# Tuning a minibinder against a Drosophila bromodomain

The surface in question lies on the Bromo domain of the Bromodomain-containing protein homolog from Drosophila melanogaster. It is a patch of loops and adjoining helices, where hydrophobic side chains sit among polar and charged ones.

Target sequence: LQLNPLEAALNKLLDALEARDSMQIFREPVDTSEVPDYTDIVKQPMDLGTMRAKLKECQYNSLEQLEADFDLMIQNCLAYNNKDTVFYRAGIRMRDQAAPLFVQV

Starting minibinder, 81 residues: GLKELAEEVLRAQRIFYTHQGQGEEYDKKAKELVALNLELLKAIGLGEGFENVDVYDLDAFDAQYEAAHDAAEAVLAAANQ

The two are predicted to dock like this:
């Protein structure tokens, strides 16, 4: 059988999100062994690779659940990083570039 | 060689965003990455305009980062042909 319609749509959306992350900034989890204070501020880490894995494991039952993980990923980035760093700017840029994708779905 | 430098750039870029630092650590890590990005760009003749990137000039940093990323991927794609 082919992927169900929801799963197919979420795969296309995630592909589009990854395309917006052209510099591959959000593809992997922050390495908490290298950033020991990260989980003091960020209680639920999230990244595009984790989102892809969750999709493959059928953990998304709606667009809103995937959007919630994307929003979580962005909020984590903005919460942990100082505003004068490229990390914070990357979060703002990704949020802005991805916003139209969720309106159209 | 050029392939090895391209691989190093991509690895360093991935590490940079997964090993985030703040304050003095950000300054140090960002300057190290800028230097490495420039090394690749100069090796392929594209270093002009990227020599003195201020790591707090986020537009300039992003422009150099993206150029080096694209260059590294192109070098590796050519090496795998």
């Amino acid at each position: 059988l082919q992927l169900n319609p929801l799963e197919a749509a979420l795969n296309k959306l995630l592909d589009a999100l990854e395309a917006r992350d052209s510099m591959q900034i959000f593809r992997e989890p922050v390495d908490t062994s290298e950033v020991p204070d990260y989980t003091d501020i960020v209680k639920q880490p999230m990244d595009l690779g984790t989102m892809r894995a969750k999709l493959k494991e059928c953990q998304y039952n709606s667009l809103e659940q995937l959007e919630a993980d994307f929003d979580l990923m962005i909020q984590n980035c903005l919460a942990y990083n100082n505003k004068d760093t490229v990390f914070y700017r990357a979060g703002i840029r990704m949020r802005d570039q991805a916003a139209p994708l969720f309106v159209q779905v | 060689g050029l392939k090895e430098l391209a691989e190093e750039v991509l690895r360093a870029q991935r590490i940079f965003y997964t090993h985030q630092g703040q304050g003095e650590e950000y300054d140090k890590k960002a300057k190290e990455l800028v230097a490495l990005n420039l090394e690749l760009l100069k090796a392929i003749g594209l270093g002009e305009g990227f020599e003195n990137v201020d790591v707090y000039d986020l537009d300039a940093f992003d422009a150099q980062y993206e150029a080096a990323h694209d260059a590294a991927e192109a070098v590796l794609a050519a090496a795998n042909q």

The target's loops contribute Met23, Gln24, Glu28 and Asn81, among others, and its helices add Tyr80, Val86, Phe87 and Arg93. All structures here, and the effect of every replacement, are inferred by computation rather than measured. Each step is compared with the working design, the best sequence so far. At first this is the starting minibinder, which has no reliable predicted position on the target.

## Step 1: L58R

L58R is a predicted loss for binding. It puts a positive charge in place of a hydrophobic side chain in the binder's third helix. Neither version docks convincingly, so contacts cannot explain the difference. Leu58 stays.

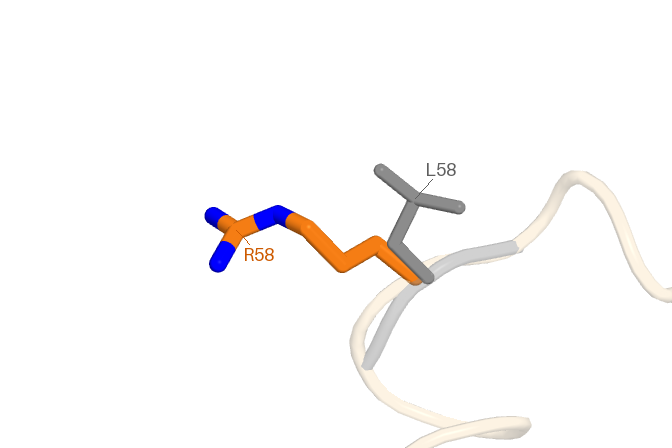
L58R, with the old binder laid onto the new pose, the old side chain gray and the new orange; target residues, blue in close-ups, are too distant to appear. Throughout, dashed lines are the polar contacts of just the one model drawn; the text follows the consensus of the predictions, so the two can differ.

## Step 2: G21P

Judged against the working design, the G21P variant's predicted hold on the target is far firmer. The binder now takes a definite position, with Pro21, in the loop between its first two helices, resting against target Phe87. Proline probably helps both by stiffening the loop and by offering a compact nonpolar surface that glycine lacks. G21P is carried forward.

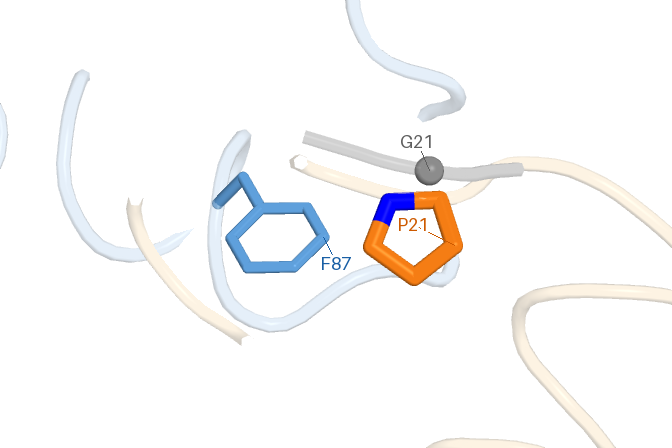
G21P beside target Phe87.

## Step 3: Q22S

As I read the prediction, Q22S is a large loss for binding. In the binder's loop, Gln22 lies against target Tyr80 and Asn81 and hydrogen-bonds to Asn81 and Asn82, including the latter's backbone. Serine is presumably too short to span these partners, and the binder's placement becomes uncertain. Gln22 stays.

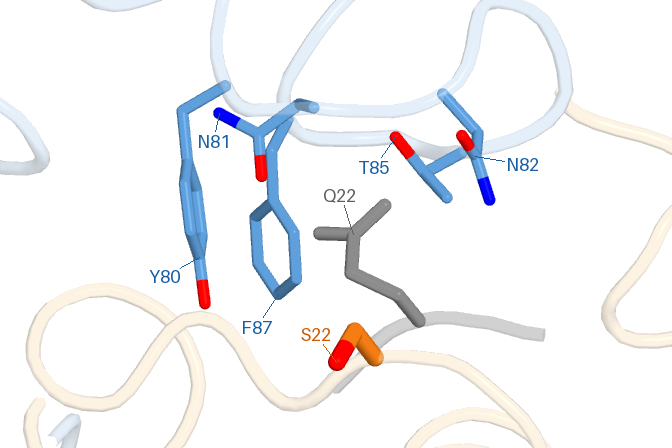
Q22S with target Tyr80, Asn81 and Asn82.

## Step 4: P21I

P21I is a large predicted loss for binding. Isoleucine is hydrophobic and could in principle cover target Phe87 as proline does, yet no dependable complex emerges. Nonpolar character alone seems insufficient, and Pro21 is kept.

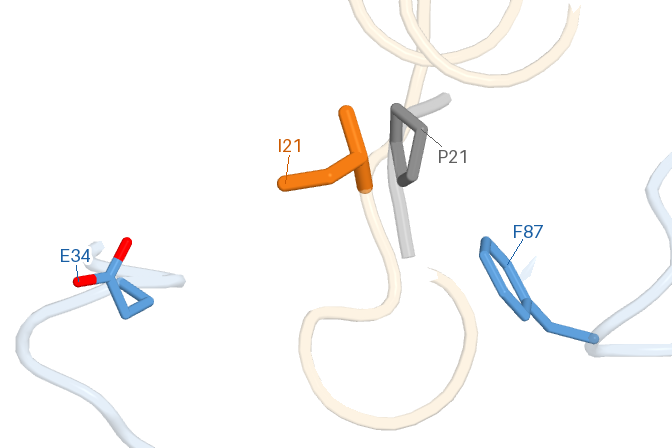
P21I with target Glu34 and Phe87.

## Step 5: Y26F

Compared with the working design, Y26F has a looser modelled hold. Tyr26, in the binder's second helix, sits against target Thr85 and Phe87 and hydrogen-bonds to the backbone of Val86. Phenylalanine preserves the packing but lacks the hydroxyl, which suggests that the hydrogen bond is worth having. Tyr26 stays.

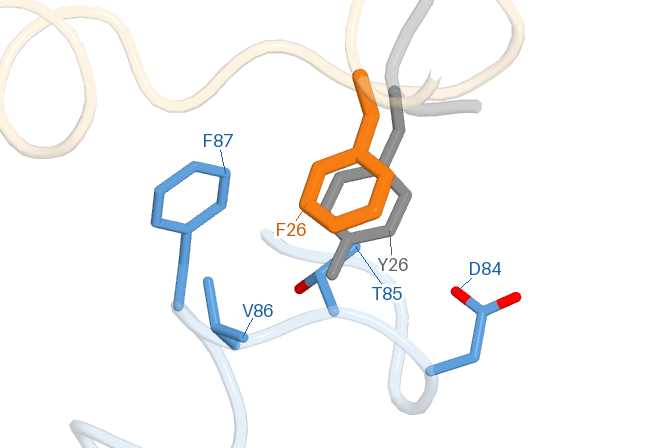
Y26F with target Thr85, Val86 and Phe87.

## Step 6: Q20S

The way I see it, Q20S is a predicted loss for binding. The binder's loop residue Gln20 touches target Ile25 and Phe87 and hydrogen-bonds to Asn81, whereas serine meets only Tyr80. Binder Tyr26 also loses its hydrogen bond. New contacts elsewhere, with target Met23, Glu28 and Asp31, apparently fail to compensate, and Gln20 remains.

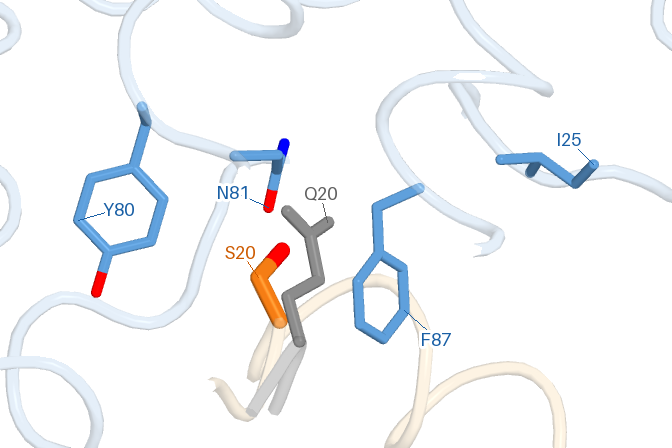
Q20S among target Ile25, Tyr80, Asn81 and Phe87.

## Step 7: Q22L

Q22L is a large computed loss for binding, and is dropped. Leucine has roughly glutamine's bulk but cannot hydrogen-bond through its side chain to target Asn81 and Asn82, and the binder no longer settles. Taken with serine, this suggests the position needs both reach and polarity.

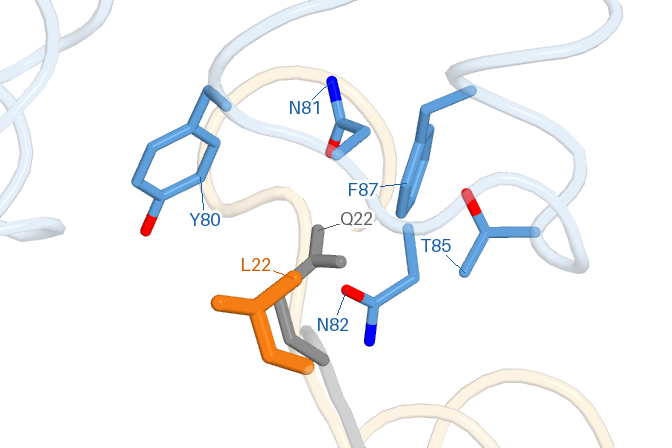
Q22L with target Tyr80, Asn81 and Asn82.

## Step 8: R14N

Against the working design, the R14N variant's predicted grip is looser. Arg14, in the binder's first helix, only grazes target Gln24, and asparagine finds no lasting partner. Elsewhere, binder Tyr26 gains contact with target Val86 while binder Leu58 leaves target Asp84. These shifts do not clearly explain the result. Arg14 stays.

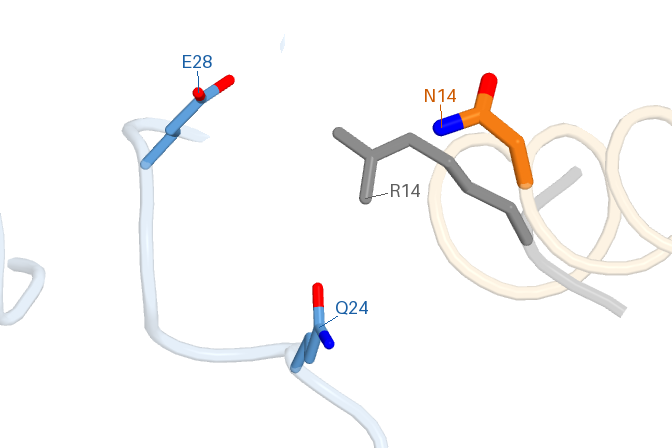
R14N near target Gln24 and Glu28.

## Step 9: Y26Q

I read Y26Q as a large predicted loss for binding. Glutamine can form hydrogen bonds, but has no ring to lay against target Thr85 and Phe87. That may be why docking becomes unreliable here although it survives with phenylalanine. Tyr26 is retained.

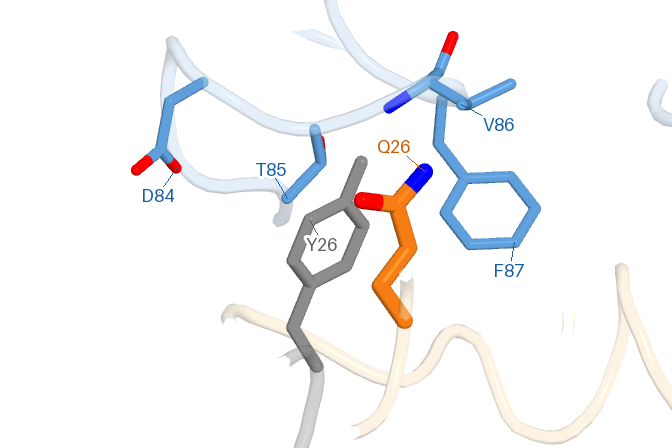
Y26Q with target Thr85, Val86 and Phe87.

## Step 10: Q22Y/L58F/Y65L

Q22Y/L58F/Y65L is a large predicted loss for binding. Besides the loop's Gln22, it changes two residues of the binder's third helix: Leu58, which contacts target Asp84, Thr85, Val86 and Arg89, and Tyr65, which covers target Met23. The variant has no clear placement. Losing Gln22 could be enough, given the earlier steps, but blame cannot be divided, and none of the three is kept.

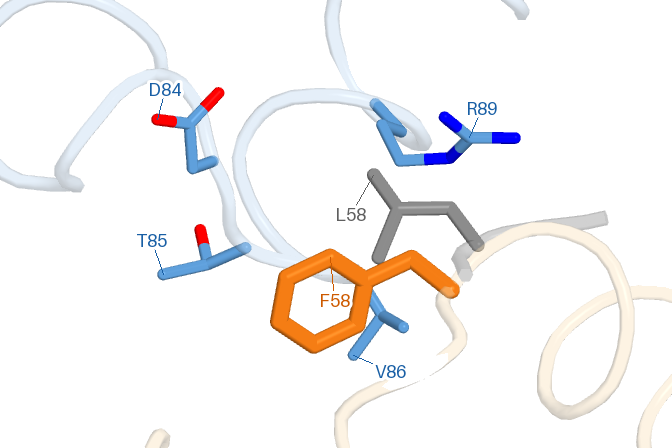
L58F with target Asp84, Thr85, Val86 and Arg89.

## Step 11: Y26N

Judged against the working design, Y26N has a far looser computed hold. The binder loses its defined position, probably because asparagine lacks both tyrosine's broad face and its reach toward the backbone of target Val86. The replacement is discarded.

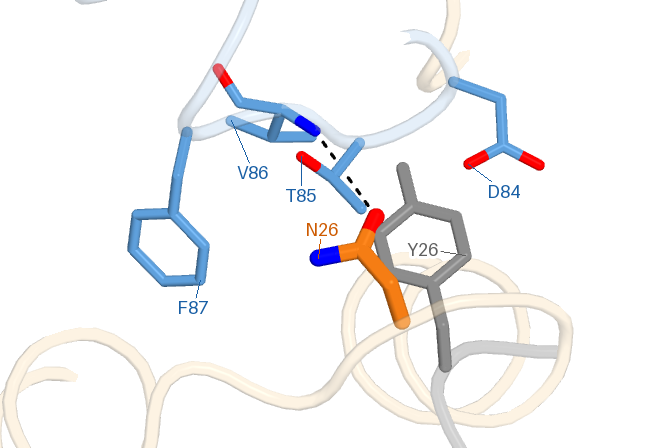
Y26N with target Thr85, Val86 and Phe87.

## Step 12: P21Y

To my eye, P21Y is a predicted loss for binding. Tyrosine still meets target Phe87, so that contact alone does not explain proline's advantage. A benefit from proline's constrained backbone would fit the glycine, isoleucine and tyrosine results alike. Pro21 stays.

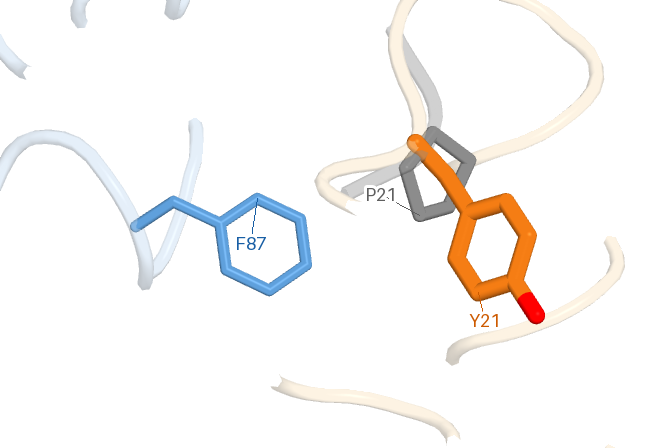
P21Y beside target Phe87.

## Step 13: R14M/F16L/Y26W

R14M/F16L/Y26W is a large modelled loss for binding, and is set aside. It removes a charge from the binder's first helix, along with the Phe16 ring that lies against target Val86 and Phe87, and enlarges the ring at binder position 26. No trustworthy complex results. Disturbed aromatic packing is plausible, though no single replacement can be held responsible.

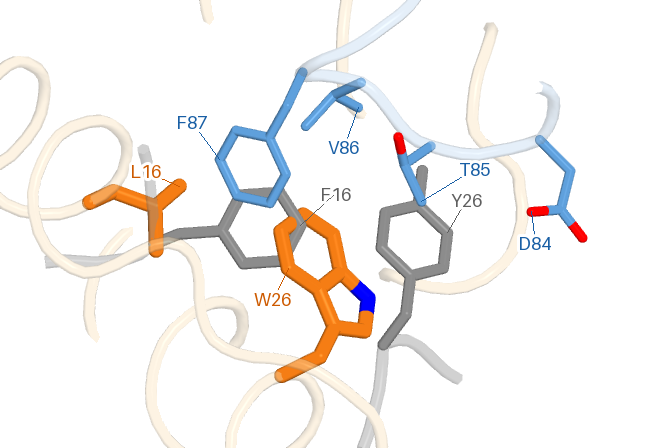
Y26W and F16L with target Thr85, Val86 and Phe87.

## Step 14: Y26R

Next to the working design, the Y26R variant's predicted hold is far looser. Arginine offers length and hydrogen-bond donors, yet the binder finds no settled position. A flexible, charged chain seems a poor substitute for a ring against target Thr85 and Phe87. Tyr26 stays.

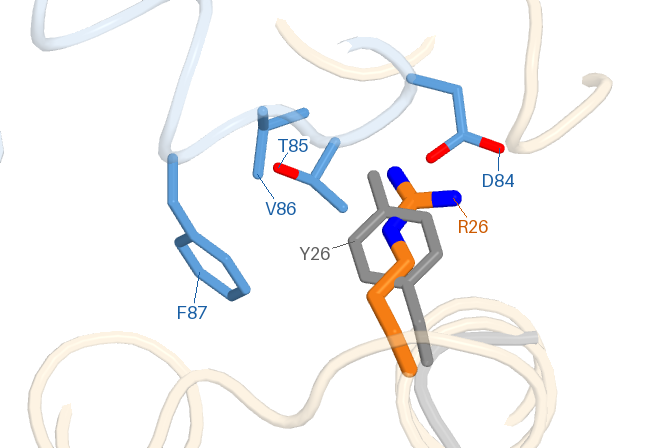
Y26R, laid onto the earlier design's pose, with target Thr85, Val86 and Phe87.

## Step 15: D62E

The way I see it, D62E is a large predicted gain for binding. Asp62, in the binder's third helix, forms a salt bridge with target Arg93. Glutamate, one methylene longer, keeps the bridge and also reaches target Met23.

Contacts shift along the binder's first helix too. Its Arg14 now leans on target Glu28, and its Tyr17 trades target Met23, Val86 and Phe87 for contact with Gln24 and a hydrogen bond to Glu28. The benefit may therefore come partly from this wider adjustment. D62E is carried forward.

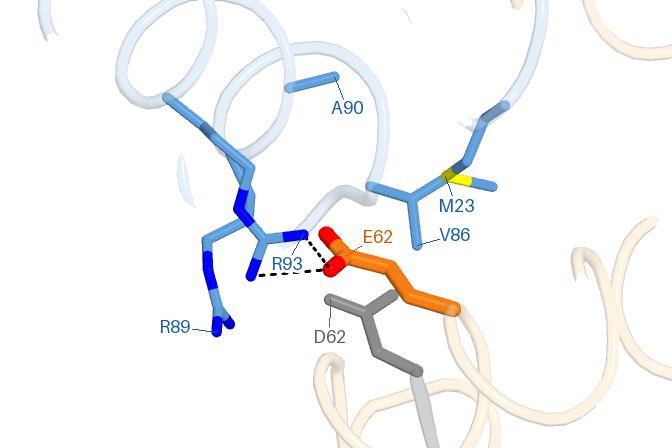
D62E with target Met23, Val86, Arg89, Ala90 and Arg93.

## Step 16: R14K

R14K is a predicted loss for binding. Binder Arg14 now both lies against target Glu28 and forms a salt bridge with it, while lysine keeps only the bridge. Arginine's broad guanidinium group seems to add something beyond charge, and Arg14 is kept.

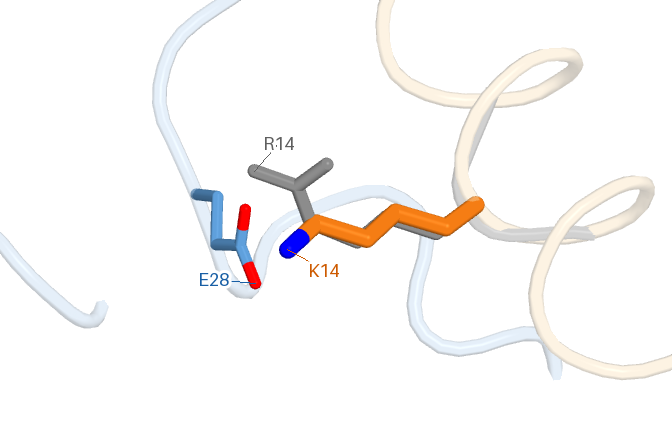
R14K beside target Glu28.

## Step 17: Y17R

Judged against the working design, the Y17R variant's modelled hold is firmer. Binder Tyr17 touches target Gln24, Ile25 and Glu28, hydrogen-bonding to the last. Arginine keeps the first two contacts, forms a salt bridge with Glu28 and adds a hydrogen bond to the backbone of Gln24. A second positive side chain likely suits this acidic spot. Y17R joins the working design.

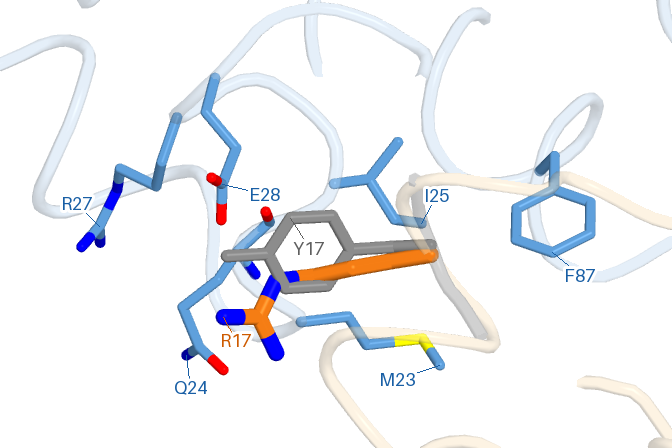
Y17R with target Gln24, Ile25 and Glu28.

## Step 18: E62D/E66K/H69L

I read E62D/E66K/H69L as a predicted gain for binding. All three sit in the binder's third helix. The restored Asp62 keeps the contact with target Met23 and the bridge to Arg93, and gains a hydrogen bond to Ser22. Binder Glu66 gives up its own bond to that serine, which Lys66 merely brushes. Binder Leu69 rests against target Gln24 without histidine's hydrogen bond.

Elsewhere, binder Tyr56 gains a backbone hydrogen bond to target Arg89, and binder Arg17 shifts its bond from the backbone of target Gln24 to the side chain while leaving Ile25. No replacement can be credited alone, and all three are carried forward.

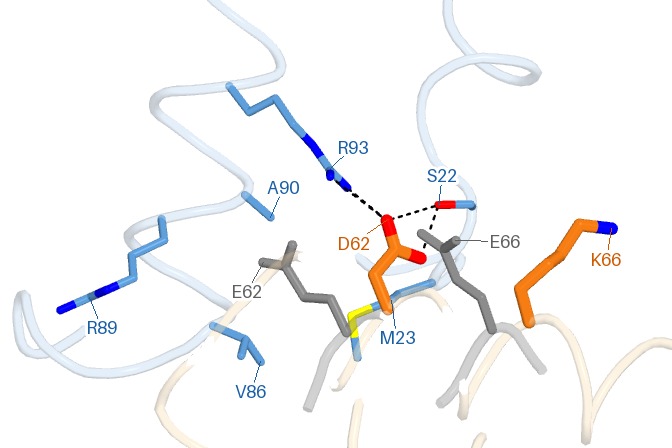
E62D and E66K with target Ser22, Met23 and Arg93.

## Step 19: Y65K

Y65K is a computed loss for binding. Binder Tyr65 covers target Met23 and hydrogen-bonds to its backbone. Lysine keeps the contact without the bond, while binder Tyr56 loses its bond to target Arg89 and binder Leu69 leaves target Gln24. The rigid ring may help seat the third helix. Tyr65 stays.

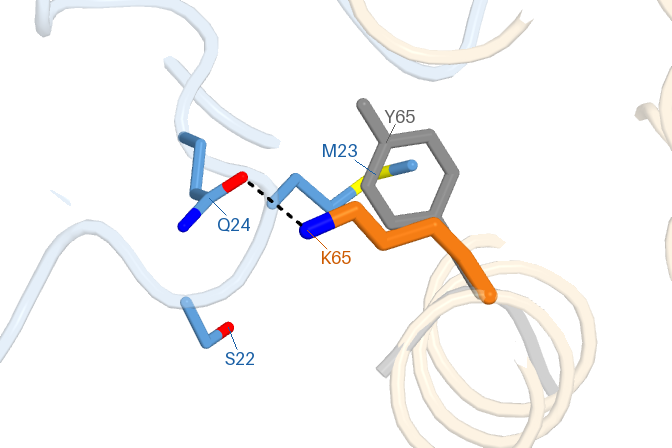
Y65K with target Ser22, Met23 and Gln24.

## The resulting design

The best design is the one from step 18. It differs from the start by Y17R/G21P/E66K/H69L and is predicted to bind far better, with a well-defined interface.

Final sequence: GLKELAEEVLRAQRIFRTHQPQGEEYDKKAKELVALNLELLKAIGLGEGFENVDVYDLDAFDAQYKAALDAAEAVLAAANQ

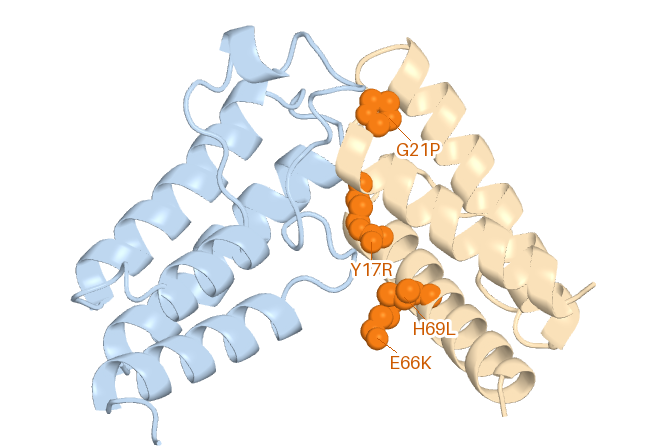
The whole final complex, with the target pale blue, the binder pale orange and side chains that differ from the start as orange spheres.

## What this target wants from a binder

Around target Phe87 and Asn81, the predictions favor a constrained loop flanked by aromatic rings. The binder does best with proline at 21, glutamines at 20 and 22 to reach the target's asparagines, and tyrosine at 26 for both its ring and its hydroxyl. Binder Phe16 completes the cluster, though it is never varied alone.

Elsewhere they favor matched charges: binder arginines at 14 and 17 facing target Glu28, and an acid at binder position 62, alongside Asp59, facing target Arg93. Glutamate at 62 is far better as a single replacement, yet aspartate serves in the best design, so the preferred length may depend on its neighbors. Binder Leu58 and Phe61 supply nonpolar cover for target Val86, and binder Tyr65 both covers and hydrogen-bonds to target Met23.

The predictions argue against shortening either loop glutamine, making position 22 hydrophobic, replacing the proline, or giving up the ring at 26. Even conservative replacements such as Y26F and R14K are expected to weaken binding.